The surface this nanobody covers is mostly helix and loop, with a short stretch of strand, and it mixes exposed hydrophobic side chains with charged ones. It belongs to a pyridoxamine 5'-phosphate oxidase N-terminal domain-containing protein from a Patescibacteria bacterium.

Target sequence: MNLSKQQQDTILRASSKALATYSDIHGLNVVPVSTINMVNHHVVLCNYFMNKTHENIVHDHHVALACWSDGCGIQMKGTAQYHESGDLFEHMREGVARIHPERTLRGIIVITVDHIFDISLPNGV

Starting nanobody: QVQLVESGGGLVQAGGSLRLSCAASGFTLSDADNAWYRQAPGKEREWVAAIEIGSGRTKYADSVKGRFTISRDNAKNTVYLQMNSLKPEDTAVYYCYVFGELDYWGQGTQVTVSA

In silico complex, binder last:
């Protein structure tokens, strides 16, 4: 789906992000995520340290991602593809190396968003 | 059109201070990670500092820790590098780098630190 500018801003600027995955092998798994990008309305996450999350995605592509800060946030649900090569992976690897020279990009998670939910607190409470 | 314009370079005596600015147009800096790089004559481009999108977490090269501070003013769409206690080895062209959906480099600003 196409994301509104406000939805894209909330995703990119969020101070806290958590990715949920599932498979019959590892069950439910939830991990924090740090690096996020937006490419052609796809949400792109960086795998630096993920193991169970990566394996879950390979076996079951359904994911949920929550992004929030200061009582504002969104939850998204969609399907993910995992890549360790290709043009988008190389673009992300180069940019990550230029920002975080101490990290190694193992792979990327490309999320096609199917549903979005506002999870903000009412009136900033 | 995206433009990154660095400013604030110049000649300064050792022990002095400068503040570099990188102003963005055509792009919102708070949507991307930002870094400063520098290149001394005859050397490869060197990472100096970075500030992360969202969290605002900052990181520094060992050679500049405690002397340099990266910051961002979202209202002015500008990222800064405050450089204190400057040394002759800090002499370089300083570049702004932005990593978002696309990546961008500025044109650079010269910093010269005299003994």
């Amino acid at each position: 789906m196409n994301l509104s500018k406000q939805q894209q801003d909330t995703i990119l600027r969020a101070s806290s992000k958590a990715l949920a995955t599932y498979s019959d092998i590892h069950g439910l798994n939830v991990v924090p995520v740090s690096t996020i990008n937006m490419v052609n309305h796809h949400v792109v996450l960086c795998n630096y340290f993920m193991n169970k999350t990566h394996e879950n995605i390979v076996h079951d592509h359904h994911v949920a991602l929550a992004c929030w800060s200061d009582g504002c946030g969104i939850q998204m649900k969609g399907t993910a593809q995992y890549h360790e090569s290709g043009d988008l992976f190389e673009h992300m690897r180069e940019g990550v190396a230029r920002i975080h020279p101490e990290r190694t990009l193992r792979g990327i998670i490309v999320i096609t968003v199917d549903h979005i939910f506002d999870i903000s607190l009412p009136n900033g409470v | 059109q995206v433009q990154l314009v660095e400013s604030g370079g110049g000649l300064v005596q050792a022990g002095g201070s400068l503040r570099l600015s990188c102003a963005a147009s055509g792009f919102t800096l708070s949507d991307a990670d930002n870094a400063w790089y520098r290149q001394a004559p005859g050397k490869e481009r060197e990472w100096v500092a970075a500030i992360e999108i969202g969290s605002g977490r900052t990181k520094y090269a060992d050679s500049v820790k405690g002397r340099f501070t990266i910051s961002r003013d979202n209202a002015k769409n500008t990222v800064y590098l405050q450089m204190n206690s400057l040394k002759p080895e800090d002499t370089a062209v300083y570049y702004c780098y932005v990593f978002g959906e696309l990546d961008y480099w500025g044109q650079g600003t010269q910093v010269t630190v005299s003994a």

Every structure and every effect on binding described here is computed, not measured. Each candidate is built on the best design so far, called the template, and compared with it.

The first candidate carries p.Gly100Arg in CDR3, where the glycine backbone hydrogen-bonds to target Asn37. It is predicted to bind less tightly than the template and is set aside. The arginine keeps that bond and reaches target Leu12, but binder Glu101 loses its hydrogen bond to the backbone of target Asn40. A side chain here may disturb how the loop sits.

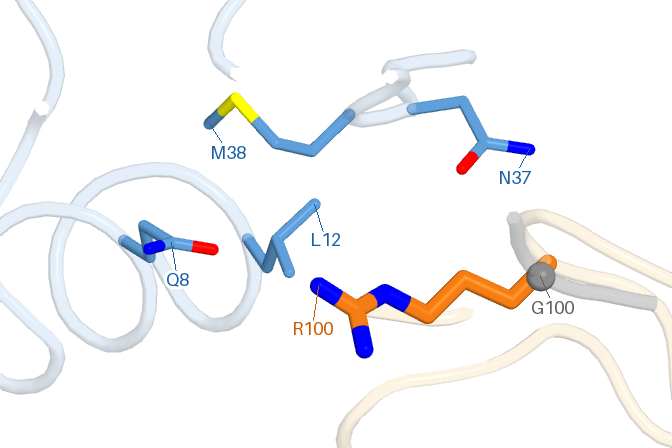
The p.Gly100Arg site, with the old residue in gray, the new one in orange, and target Gln8, Leu12, Asn37 and Met38 in blue. These views use one predicted model apiece and draw its polar contacts as dashes; the text follows the consensus of the predictions, so the two can differ.

Next, p.Ile53Leu and p.Leu102His come together. The CDR2 isoleucine rests against target Leu12, while the CDR3 leucine only grazes target His91. Predicted binding strength is higher, so this pair enters the template. Both new residues keep the old contacts, and the backbone of binder Gly100 gains a hydrogen bond to target His91, although binder Phe99 loses target Val96. The added bond may help, but neither substitution can be credited alone.

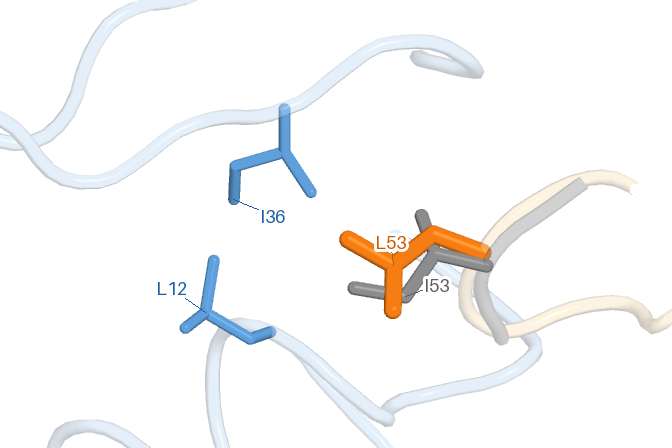
The p.Ile53Leu site beside target Leu12 and Ile36.

Another candidate combines p.Arg57Tyr and p.Phe99Met. The CDR2 arginine lies near the similarly charged target Arg103, and the CDR3 phenylalanine covers target His91, Met92, Gly95 and Ile99. Of the two designs, the template is by far the better predicted binder. The candidate cannot be placed reliably on the target, leaving the cause unresolved.

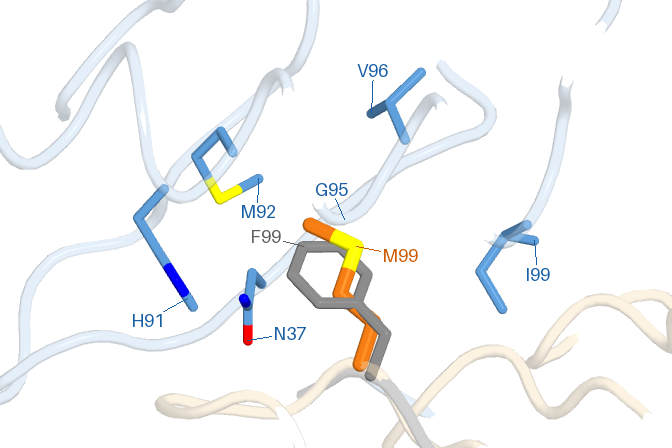
The p.Phe99Met site among target His91, Met92, Gly95 and Ile99.

In CDR1, p.Asp33Tyr replaces an aspartate lying against target Ile99. Engagement is expected to stay about the same, and the template is kept. The tyrosine adds contact with target Thr35 and a hydrogen bond to the backbone of target Ile36, while binder Tyr97 and Trp105 gain interactions with target Arg98. Extra contacts need not improve a prediction.

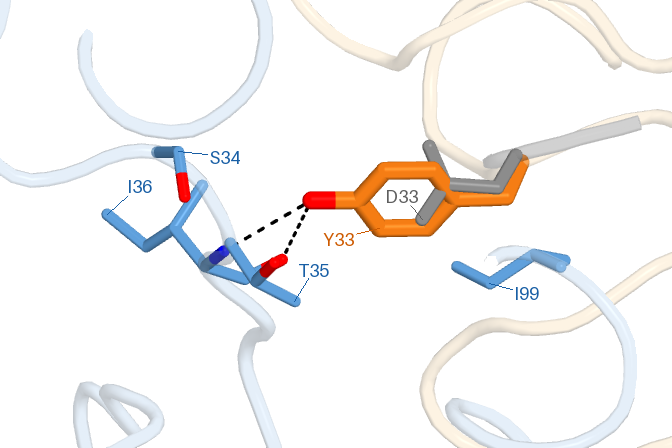
The p.Asp33Tyr site with target Thr35, Ile36 and Ile99.

The substitution p.Arg57Ser removes the positive charge near target Arg103. This candidate is predicted to bind about as avidly as the template and is not carried forward. The serine makes no lasting contact, and binder Glu52 gains a salt bridge to target Arg103. The apparent repulsion between the arginines probably costs little.

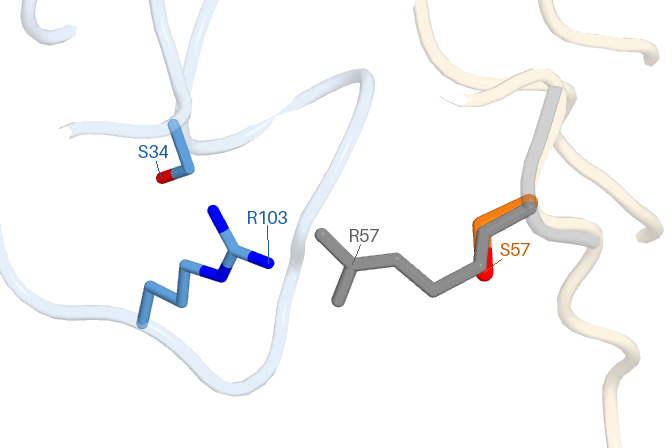
The p.Arg57Ser site with target Ser34 and Arg103.

Now p.Thr28Ile is paired with p.Glu101Val. The CDR1 threonine merely brushes target Arg13. The CDR3 glutamate bonds through its backbone to target Asn37 and His91, leans on target Val39, and hydrogen-bonds to the backbone of target Asn40. Modelled binding is far weaker, and both substitutions are dropped. No dependable bound arrangement emerges. The well-connected glutamate is the likelier loss, though the pairing cannot establish that.

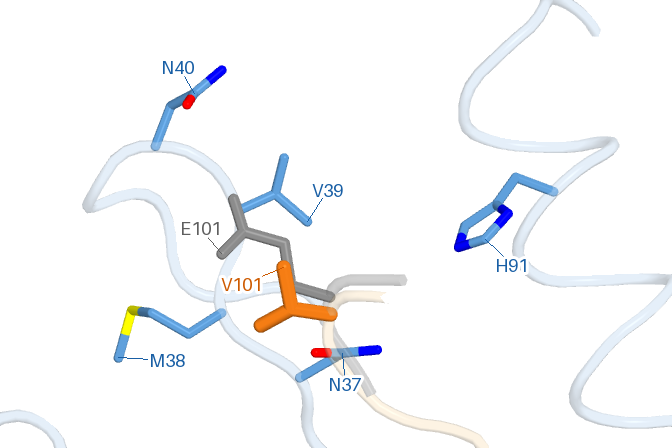
The p.Glu101Val site with target Asn37, Val39, Asn40 and His91.

With p.Asp31His, CDR1 exchanges an aspartate that forms salt bridges with target Lys5 and Arg13, touches target Leu12 and sits near the negative target Asp9. Computed binding strength rises, and histidine joins the template. It lies against target Asp9 and Leu12 and hydrogen-bonds to the former, while binder Glu52 gains a salt bridge to target Arg103. Turning a repulsion into a hydrogen bond plausibly outweighs the lost salt bridges.

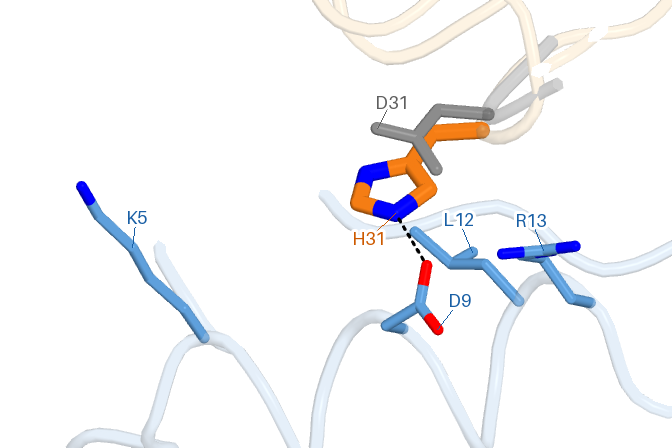
The p.Asp31His site facing target Lys5, Asp9, Leu12 and Arg13.

In CDR2, p.Ala50Arg replaces a small residue in light contact with target Ile99. The better predicted binder is the template, so alanine stays. The arginine hydrogen-bonds to target His100 and the backbone of target Ile99, and pairs with target Glu102. However, it also approaches target Arg103, and binder Lys59 loses its bond to target His100. Repulsion and competition with the lysine may outweigh the gains.

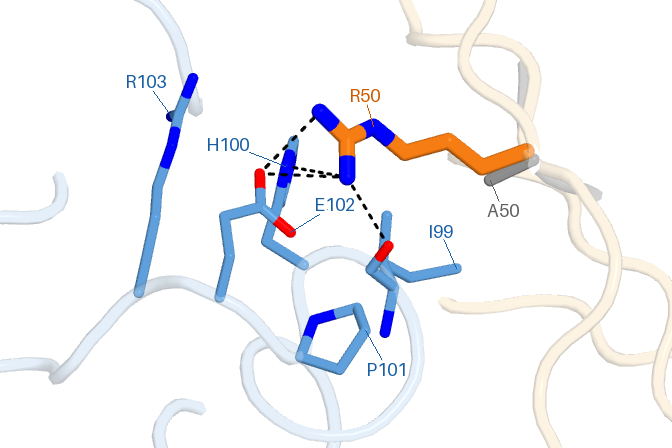
The p.Ala50Arg site alongside target Ile99, His100, Glu102 and Arg103.

The next candidate joins p.Gly100Lys with p.His102Asp. The glycine backbone now bonds to target Asn37 and His91, and the binder's histidine just skims the latter. Engagement is expected to be severely impaired, and neither substitution is kept. The lysine contacts target Leu12 and Asn37, but the bond to target His91 disappears, as does that between binder Glu101 and target Asn40. This resembles the disturbance seen with arginine at position 100, although the aspartate may contribute.

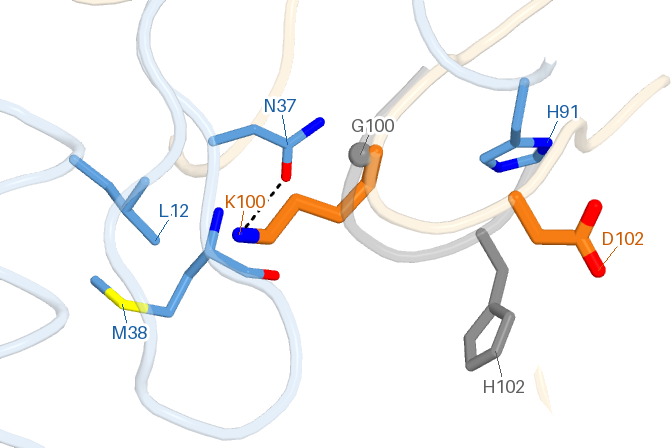
The p.Gly100Lys and p.His102Asp sites with target Leu12, Asn37 and His91.

The substitution p.Tyr97Phe takes the hydroxyl off a CDR3 ring that rests on target Arg98 and Ile99. The candidate is predicted to bind less avidly, so tyrosine remains. Phenylalanine touches the same residues, and the contacts do not explain the difference.

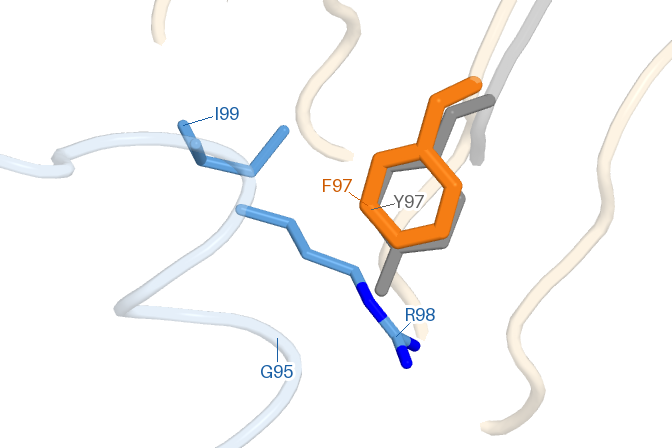
The p.Tyr97Phe site with target Gly95, Arg98 and Ile99.

Nearby, p.Phe99Ile puts a branched side chain in place of the ring covering target His91, Met92, Gly95 and Ile99. This candidate binds far less tightly in the prediction and is discarded. Despite some gains elsewhere, this position loses target Ile99, binder Leu53 leaves target Leu12, and binder Glu101 loses its bonds to target Asn37 and Asn40. The broad ring probably both covers the helix and positions CDR3.

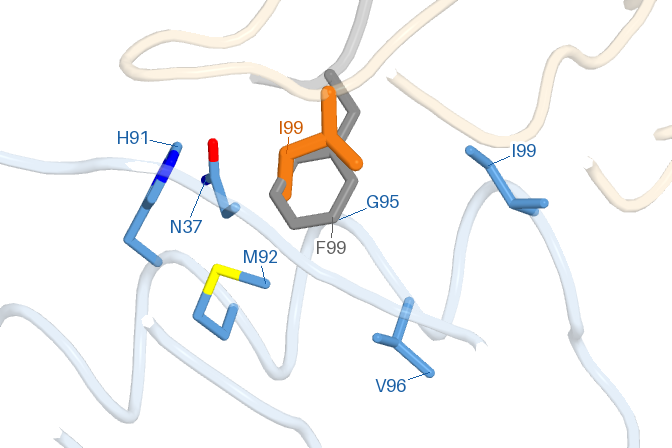
The p.Phe99Ile site among target His91, Met92, Gly95 and Ile99.

In CDR2, p.Glu52Asp shortens a glutamate that lies against target His100 and forms a salt bridge with target Arg103. Predicted binding strength is lower, and the template stands. The aspartate only grazes target Ile99 and His100, and the salt bridge is gone. Reach seems to matter here as well as charge.

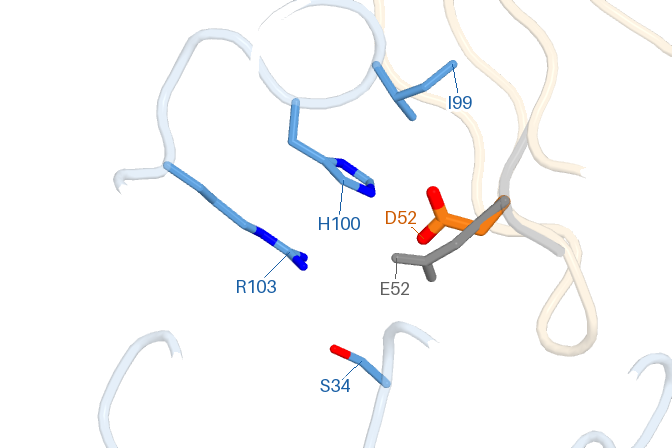
The p.Glu52Asp site with target Ile99, His100 and Arg103.

With p.Tyr97Glu, an acid replaces the ring resting on target Arg98 and Ile99. The template is the better predicted binder by a wide margin and is retained. The candidate has no trustworthy placement, so one can only infer that a negative charge near the target's arginine cannot replace the tyrosine's packing.

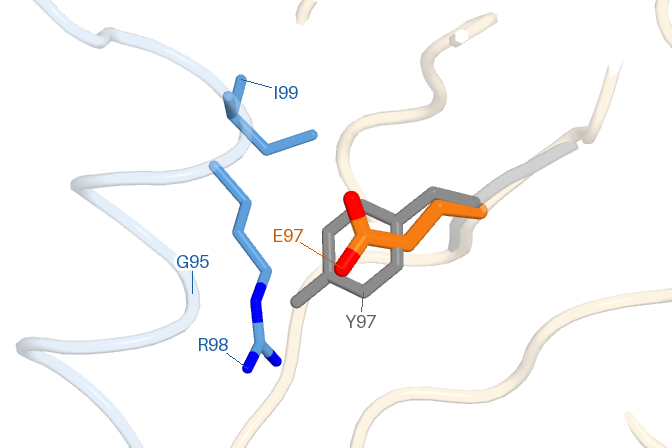
The p.Tyr97Glu candidate laid onto the template's pose, with target Gly95, Arg98 and Ile99.

The substitution p.Glu101Asn alters the residue linking CDR3 to target Asn37, Val39, Asn40 and His91. Engagement is expected to fall sharply, so glutamate stays. Asparagine keeps only the backbone bond to target His91, and binder Gly100 loses its own bond to that residue. The glutamate's length and charge may hold the surrounding backbone in place.

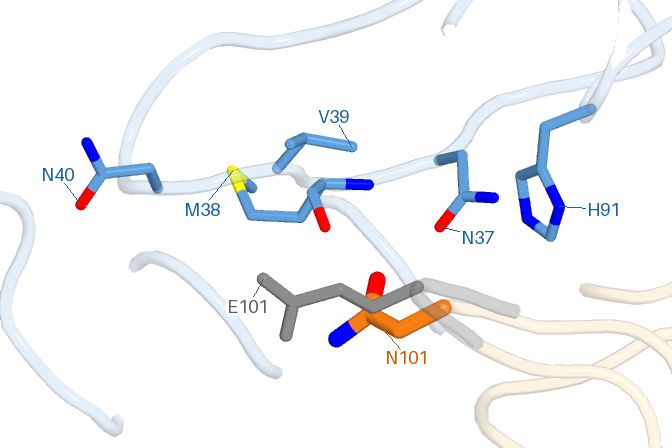
The p.Glu101Asn site with target Asn37, Val39, Asn40 and His91.

Next, p.Gly100Leu adds a hydrophobic side chain where the glycine backbone bonds to target Asn37 and His91. The candidate is predicted to bind far less avidly and is set aside. Of those bonds, only the one to Asn37 survives, and binder His31 shifts from target Asp9 and Leu12 to target Arg13. Since charged and hydrophobic replacements both fare poorly, bulk or backbone geometry is the likely constraint.

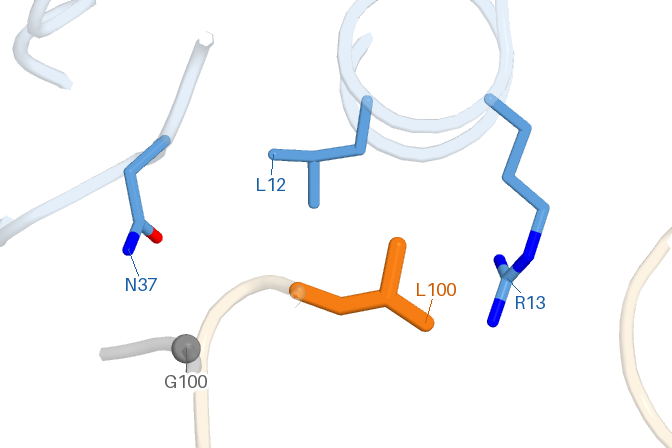
The p.Gly100Leu site with target Leu12, Arg13 and Asn37.

In CDR3, p.Asp103Gln neutralizes an aspartate that forms a salt bridge with target Arg98 and lies near the negative target Glu94. The candidate is predicted to bind more tightly and becomes the template. Glutamine hydrogen-bonds to target Arg98 and settles against target His91, bonding to its side chain and backbone. Binder Trp105 also meets target Arg98. The longer, neutral amide probably relieves repulsion while reaching more partners.

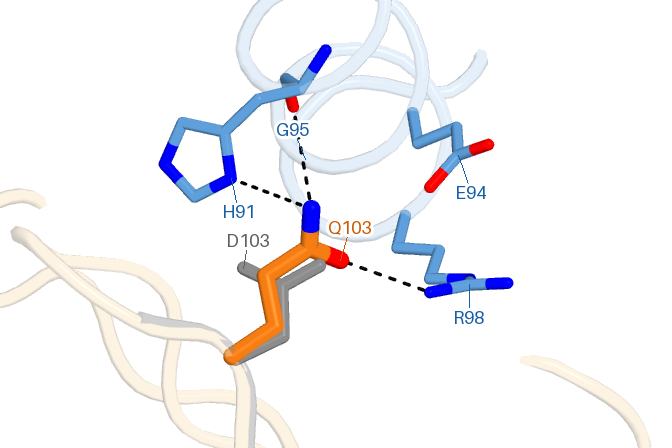
The p.Asp103Gln site with target His91, Glu94, Gly95 and Arg98.

The best design overall carries p.Asp31His, p.Ile53Leu, p.Leu102His and p.Asp103Gln, and its predicted binding is far better than that of the starting nanobody.

Final sequence: QVQLVESGGGLVQAGGSLRLSCAASGFTLSHADNAWYRQAPGKEREWVAAIELGSGRTKYADSVKGRFTISRDNAKNTVYLQMNSLKPEDTAVYYCYVFGEHQYWGQGTQVTVSA

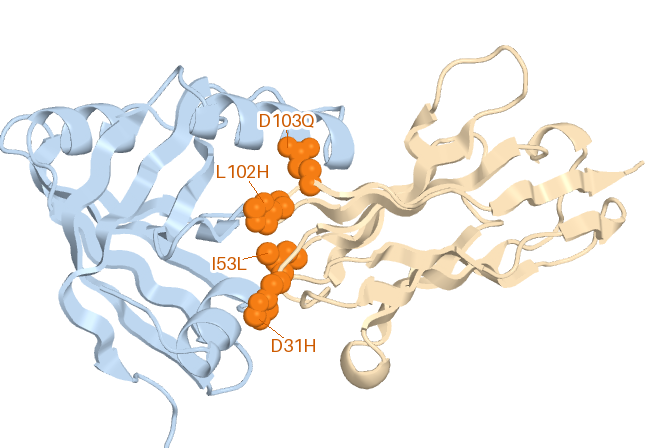
The final complex, with the target in pale blue, the binder in pale orange and the substituted side chains as orange spheres.

Against this target, the predictions favor an interface carried by CDR3. Binder Tyr97 and Phe99 lay aromatic rings on the helix spanning target His91 to Ile99. Binder Gly100 keeps its backbone close to target Asn37 and His91, and binder Glu101 reaches target Val39 and Asn40. In CDR2, the preference is for a small residue at position 50 and the full length of glutamate at 52. Binder Leu53 and His102 are supported only as a pair, while positions 33 and 57 tolerate tyrosine and serine, respectively, without benefit.

Where the target mixes acidic and basic residues, opposite binder positions 31 and 103, the predictions favor hydrogen-bonding histidine and glutamine over aspartate, even at the cost of salt bridges. They argue against adding bulk at binder position 100, placing arginine at 50, shortening the glutamates at 52 and 101, or replacing the tyrosine at 97 or the phenylalanine at 99.